Side-chain swaps in a minibinder for a Gluconobacter STAS domain-containing protein

The starting design is a helical minibinder of 89 residues that rests mainly its first and fourth helices against the target, a STAS domain-containing protein from Gluconobacter. All structures and binding effects here are computed, not measured.

Target sequence: MMTVLCLPADMGTAFAKHFLQQLRDQATDIVLDGGAVKRLGGRCFEILLSAQKTAHGRQARFFIQNPSAEFQKALELLGGTFLLEKENNQ

Starting design: MTDIEAVYIALVGFFDRLADLRDEGRDDDEGIREAIRELKSRLREEGLEGHPIARATLEVDEESNPRKAIKRLAQLFLEARNEVEGPNL

A model of the two together, with the target as the first chain:
Amino acid sequence: MMTVLCLPADMGTAFAKHFLQQLRDQATDIVLDGGAVKRLGGRCFEILLSAQKTAHGRQARFFIQNPSAEFQKALELLGGTFLLEKENNQ
Amino acid sequence: MTDIEAVYIALVGFFDRLADLRDEGRDDDEGIREAIRELKSRLREEGLEGHPIARATLEVDEESNPRKAIKRLAQLFLEARNEVEGPNL
């Protein structure tokens, strides 16, 4: 059973350590809910990049559901919109 | 502090700067170019030009397509993180 991890409004540096620990506690698949996100900082952006790569290295799923408009715009600016794509391992 | 740690920190600062530009409504092409120039200036001022990731960063062309430049910088950012902390979470 997958647990969906709800992302906070401010994904700044103060959240980064907690975020990394939460991801390390998940089993194999990483499923995140982006509905509350208003700001994405650099450390959390690289944690997202690393999380997708880690999940793929385990042959597991990485998925962000419910991305807020602000989250989508932040990812568009940062070059990370590929993080929102549905994966074809189903 | 090692050179790779300093390069990684500079890249964190750049992506934080992009988030600030978005919050300020200044994330247009010229704002992005300015942020990339600031990153390059920081790498030069800190004497990091010899590091392969810093050199690749300095070779990014922010003038022709600044949004494509960000995509390249995101790749370099992950490479720097992997050298500092390893390839996994």

On binder helix 1, Phe15 and Leu18 meet target Leu78, while Asp20 and Asp23 form salt bridges with target Arg39. Helix 4 lies across target Phe45, Glu46 and Leu49, and the binder's tail reaches target Leu20 and Leu23. Each candidate is made from the reference, the best design so far, and compared with it. Swaps always name binder residues.

1. Problem: Does p.Leu89Pro reduce the binder's predicted affinity? Solution: Yes, it reduces it. The terminal leucine nestles among target Leu20, Leu23, Ser50, Ala51 and Thr54, and its backbone hydrogen-bonds to target Arg24 and Thr54. Proline holds none of these contacts, suggesting that the tail loses its anchor.

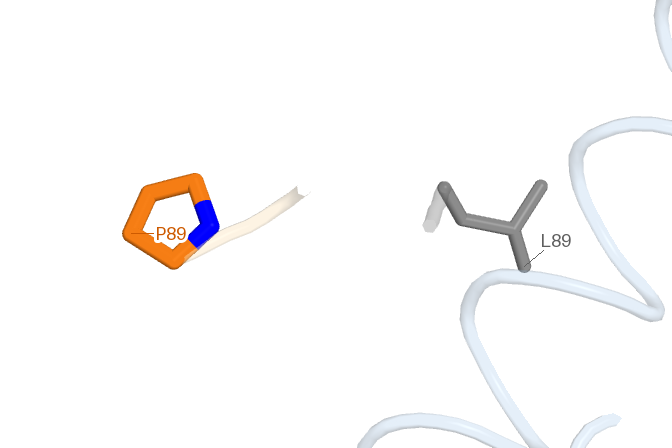
The p.Leu89Pro site, with the old binder laid onto the new pose, shows the old side chain in gray and the new in orange; target residues, blue in close-ups, are too distant to draw. Only one of the repeated predictions is pictured each time, with dashes for its possible hydrogen bonds; the discussion ignores those that don't recur across predictions.

2. Problem: Would p.Phe15Trp hurt the binder's modelled grip? Solution: Yes, it would weaken it greatly. Phe15, on helix 1, fits against target Phe45 and Leu78, whereas the tryptophan variant cannot be placed reliably. The larger ring probably overfills this hydrophobic spot.

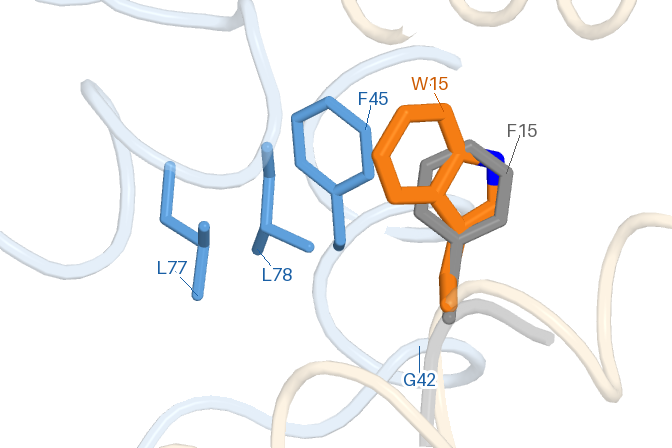
The p.Phe15Trp site with target Gly42, Phe45, Leu77 and Leu78.

3. Problem: Is the p.Phe15Leu variant predicted to bind more tightly than the reference? Solution: No, less tightly. Leucine still meets target Phe45 and Leu78 and adds Gly42. Among other shifts, however, binder Ala74 leaves target Phe45 and binder Asp27 leaves target Leu77. Hydrophobicity alone seems insufficient without phenylalanine's size and shape.

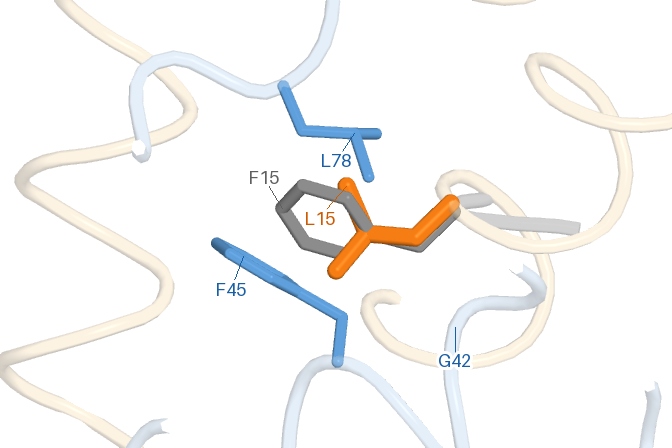
The p.Phe15Leu site with target Gly42, Phe45 and Leu78.

4. Problem: In deciding what to keep, should we expect p.Leu89Met to bind worse than the reference? Solution: Yes, it is predicted to bind worse. Methionine is hydrophobic, yet it retains neither the tail's packing around target Leu20 and Leu23 nor its backbone hydrogen bonds. A flexible, unbranched chain may settle there less readily than leucine.

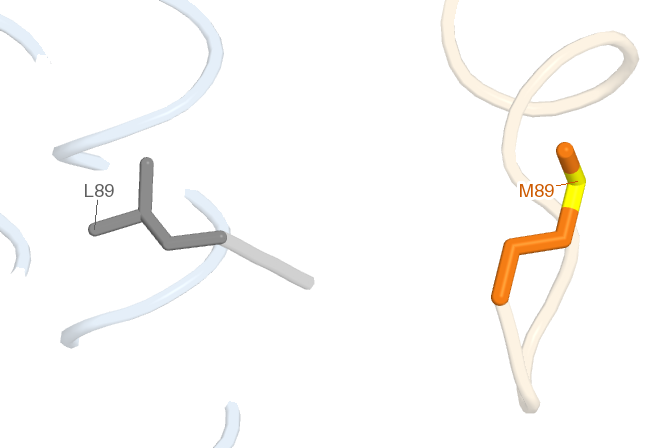
The p.Leu89Met site, with the old binder laid onto the new pose and no target residue near enough to draw.

5. Problem: Hypothetically, would p.Ile32Leu/p.Ile70Phe make binding worse or better? Solution: Far worse, by prediction. Ile32 on helix 2 touches target Leu77, and Ile70 on helix 4 touches target Leu77 and Leu78. With both replaced, no dependable bound arrangement emerges. Crowding by phenylalanine is plausible, but the two effects cannot be separated.

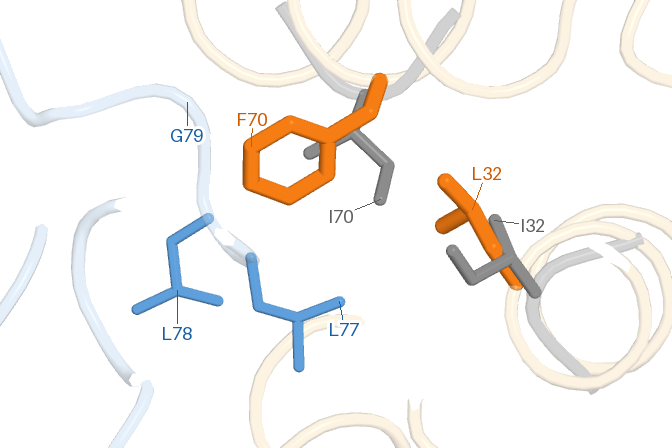
The p.Ile32Leu/p.Ile70Phe variant laid onto the earlier pose, with target Leu77, Leu78 and Gly79.

6. Problem: Does p.Leu18Asp reduce the computed affinity? Solution: Yes, sharply. Leu18 on helix 1 lies against target Leu78, and with aspartate the binder's placement becomes uncertain. Burying a carboxylate against leucine likely strips it of water without offering a polar partner.

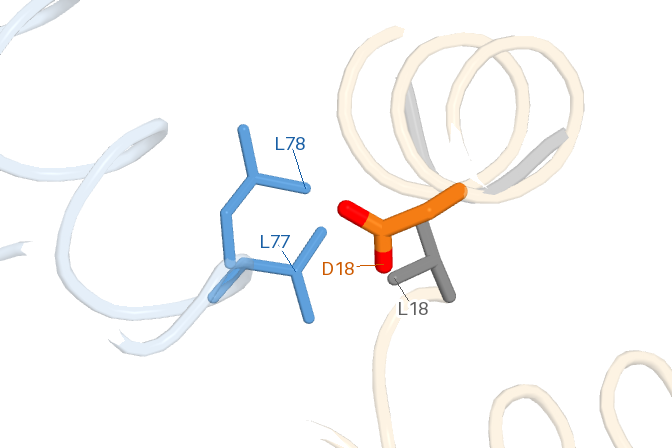
The p.Leu18Asp variant laid onto the earlier pose, with target Leu77 and Leu78.

7. Problem: Would p.Asp16Tyr loosen the binder's predicted hold? Solution: Yes, by a large margin. Asp16 on helix 1 hydrogen-bonds to the backbone of target Gly42, but the tyrosine variant finds no convincing pose. A bulky ring probably cannot fit where a short side chain approaches the target's main chain.

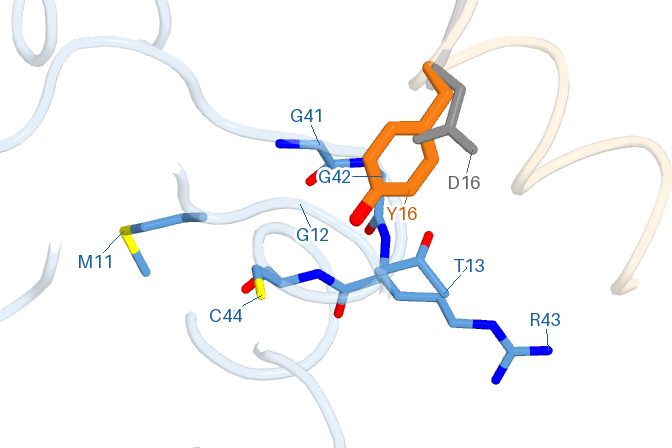
The p.Asp16Tyr variant laid onto the earlier pose, with target residues including Thr13, Gly41, Gly42 and Arg43.

8. Problem: Does the p.Phe77Glu variant bind more tightly than the reference in the model? Solution: No, it is predicted to bind far less tightly. Phe77 on helix 4 covers target Gly42, Phe45 and Glu46, and the variant yields no trustworthy complex. Glutamate presumably sacrifices hydrophobic packing while bringing a like charge toward target Glu46.

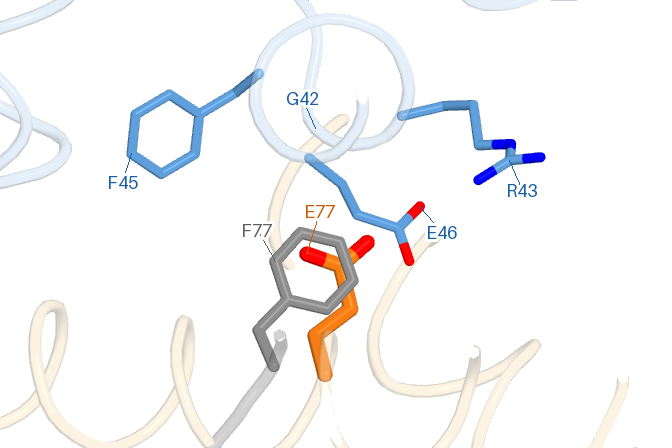
The p.Phe77Glu site with target Gly42, Arg43, Phe45 and Glu46.

9. Problem: As we sort the designs, should we expect p.Leu18Phe/p.Leu89Gln to bind worse than the reference? Solution: Yes, the prediction is far worse. Leu18 on helix 1 meets target Leu78, and the tail's Leu89 meets the patch around target Leu20. With one enlarged and the other made polar, the binder has no reliable position. Either swap, or both, could be responsible.

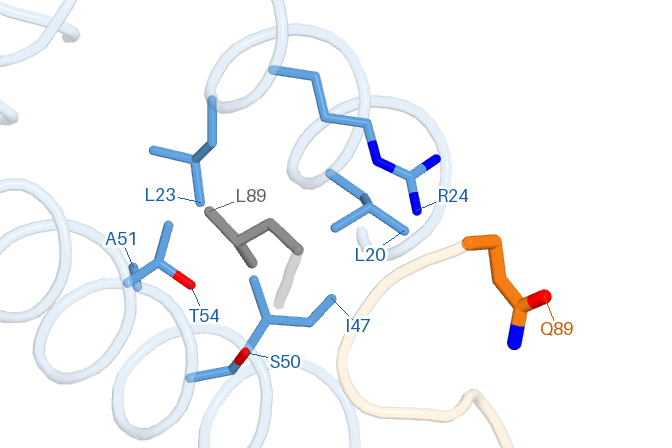
The p.Leu89Gln site laid onto the earlier pose, with target residues including Leu20, Leu23, Arg24 and Thr54.

10. Problem: Would p.Lys71Gln make predicted binding worse or better? Solution: Neither. Lys71 on helix 4 only grazes target Gly79, and glutamine makes no lasting contact, so this side chain seems peripheral. Binder Ala74 loses target Phe45 and the tail loses its hydrogen bond to target Arg24, without evident cost. The swap is not kept.

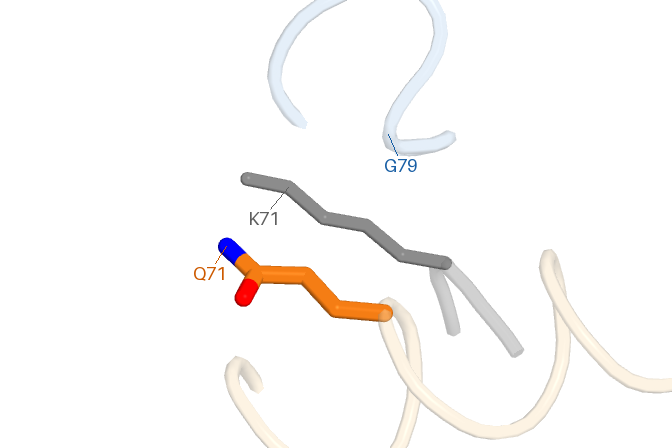
The p.Lys71Gln site with target Gly79.

11. Problem: Does p.Asp16Gln lower the modelled affinity? Solution: Yes, it lowers it. Both residues hydrogen-bond from helix 1 to the backbone of target Gly42, so the contacts do not explain the difference. A short, charged aspartate may simply be a better partner for that backbone than a longer, neutral amide.

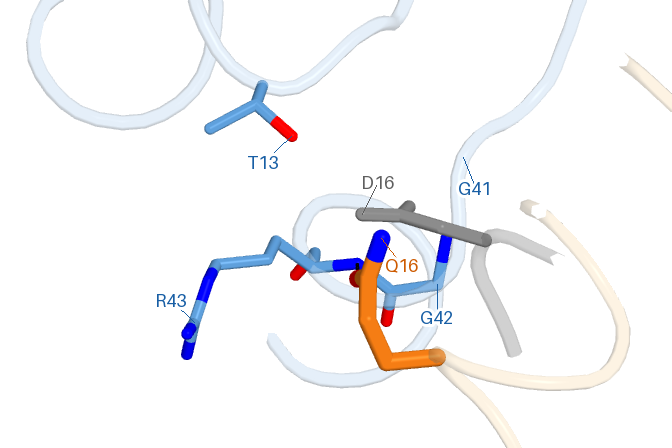
The p.Asp16Gln site with target Thr13, Gly41, Gly42 and Arg43.

12. Problem: Would p.Phe15Met/p.Ile70Val hurt the binder's expected grip? Solution: Yes, it would weaken it. On helix 1, Met15 keeps target Phe45 but trades target Leu78 for Gly42. On helix 4, Val70 keeps target Leu78 and releases target Leu77. Despite some new contacts elsewhere, binder Asp20 loses its salt bridge to target Arg39, and binder Phe77 leaves target Gly42 and Phe45. This candidate alone cannot apportion the blame.

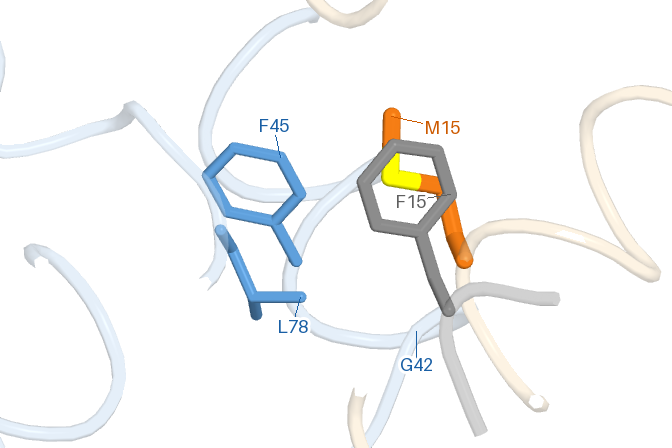
The p.Phe15Met site with target Gly42, Phe45 and Leu78.

13. Problem: Is p.Ile70Val alone predicted to bind more tightly than the reference? Solution: Yes, far more tightly, and it becomes the reference. Valine, one carbon smaller, holds target Leu78 but gives up target Leu77, while binder Phe77 leaves target Gly42. These losses do not explain the gain; perhaps less bulk lets helix 4 seat more comfortably. The result points to p.Phe15Met as the liability in candidate 12.

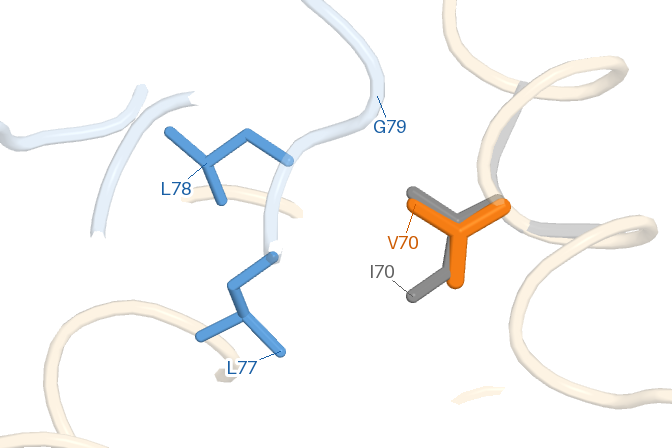
The p.Ile70Val site with target Leu77, Leu78 and Gly79.

14. Problem: In choosing what to keep, should we expect p.Ser41Ala/p.Glu85Phe to bind worse than the reference? Solution: No, it is predicted to bind better, and both swaps carry forward. Position 41 on helix 2 has no stable target contact before or after. On helix 4, Phe85 just brushes target Glu46, where Glu85 has no steady partner. Alanine may stabilize its helix, and removing glutamate may ease repulsion, but neither swap is tested alone.

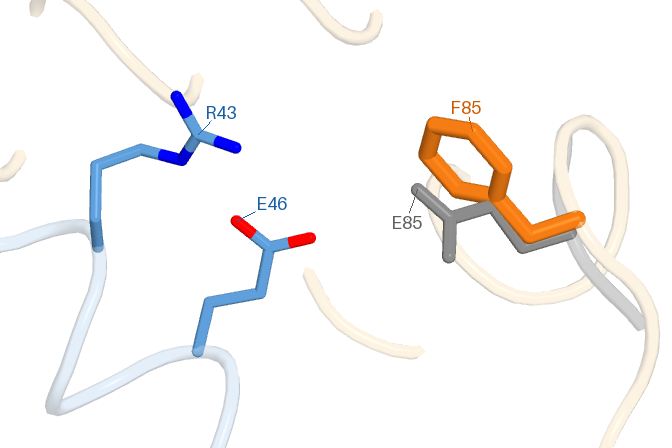
The p.Glu85Phe site with target Arg43 and Glu46.

15. Problem: Hypothetically, would p.Phe77Leu make binding worse or better? Solution: Better, by prediction, so it joins the reference. Leucine preserves the packing of helix 4 against target Phe45 and Glu46, and binder Val12 now reaches target Gly42. Taken with candidate 8, this suggests that the position needs a hydrophobic side chain but no aromatic ring.

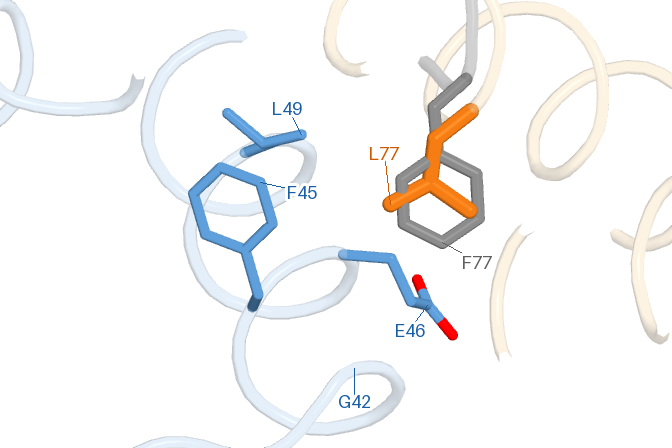
The p.Phe77Leu site with target Gly42, Phe45, Glu46 and Leu49.

16. Problem: Does p.Arg22Leu/p.Asn88Pro reduce the predicted affinity? Solution: No, it leaves it about level, and the reference stands. Arg22 on helix 1 hydrogen-bonds to the backbones of target Lys38 and Glu70, forms a salt bridge with the latter, and touches target Ala74 and Leu77. Leucine retains only target Ala74. In the tail, Pro88 rests on target Thr54, which asparagine merely skims. Either the arginine's contacts add little or proline compensates.

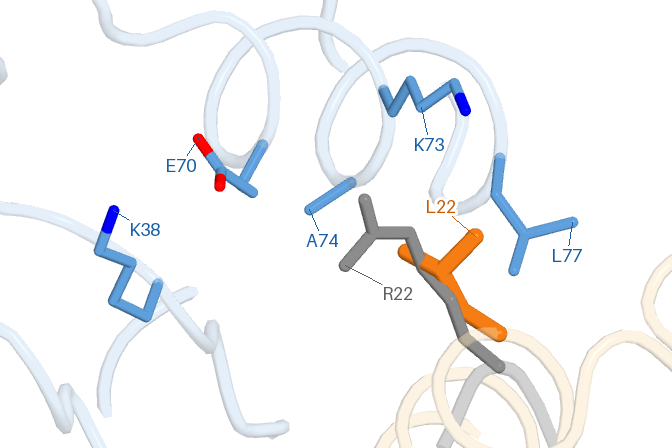
The p.Arg22Leu site with target Lys38, Glu70, Lys73, Ala74 and Leu77.

17. Problem: Would p.Tyr8Lys/p.Arg67Ile hurt the binder's modelled grip? Solution: No, binding is expected to hold steady. On helix 1, Lys8 replaces tyrosine's hydrogen bond to target Glu46 with a salt bridge, plausibly an even exchange. On helix 4, Ile67 drops arginine's faint contact with target Leu77, while binder Leu77 shifts from target Phe45 to Leu49. Neither swap is kept.

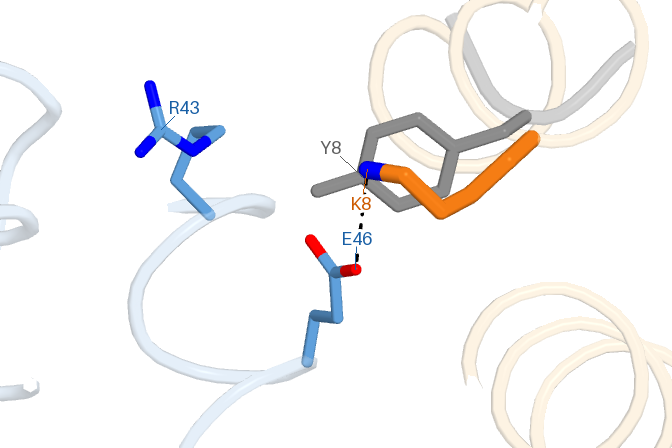
The p.Tyr8Lys site with target Arg43 and Glu46.

18. Problem: When selecting designs, should we expect p.Ala19Asp/p.Leu78Tyr to bind worse than the reference? Solution: No, the prediction is about the same. Ala19 on helix 1 hardly reaches target Arg39 and Leu40, whereas aspartate forms a salt bridge with the first and a hydrogen bond to the second's backbone. On helix 4, tyrosine meets target Leu49, Ser50 and Lys53, as leucine does. Binder Arg22 now lies near the like-charged target Arg39, which may offset the new bonds. The reference is unchanged.

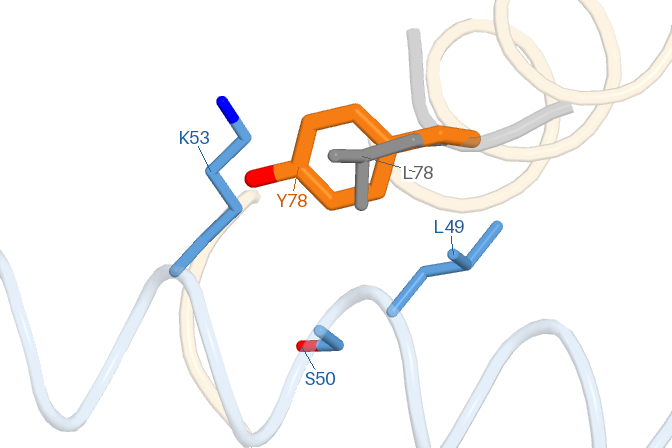
The p.Leu78Tyr site with target Leu49, Ser50 and Lys53.

The best design overall is candidate 15, carrying p.Ser41Ala/p.Ile70Val/p.Phe77Leu/p.Glu85Phe. It is predicted to bind far better than the start, with a confidently modelled interface.

Final design: MTDIEAVYIALVGFFDRLADLRDEGRDDDEGIREAIRELKARLREEGLEGHPIARATLEVDEESNPRKAVKRLAQLLLEARNEVFGPNL

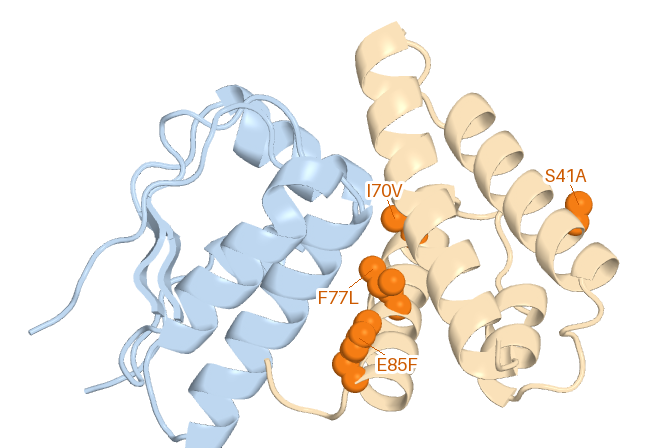
The whole final complex, with the target pale blue, the binder pale orange and side chains that differ from the start as orange spheres.

The predictions favor closely sized hydrophobic side chains against target Phe45, Leu77 and Leu78. On the binder, that means phenylalanine at 15, leucine at 18, a compact valine at 70 and leucine at 77. They also favor binder Asp16 against the backbone of target Gly42, and binder Leu89 anchoring the tail beside target Leu20 and Leu23. Salt bridges from binder Asp20 and Asp23 to target Arg39, and from binder Arg81 to target Glu46, accompany this core, though no swap tests them directly.

Binder positions 8, 19, 22, 67, 71, 78 and 88 appear more tolerant, mostly on the evidence of paired swaps. The predictions argue against acidic residues at 18 or 77, longer neutral side chains at 16, and even similar hydrophobic replacements for Phe15 or Leu89. For this target, they appear to reward a good fit more than added contacts.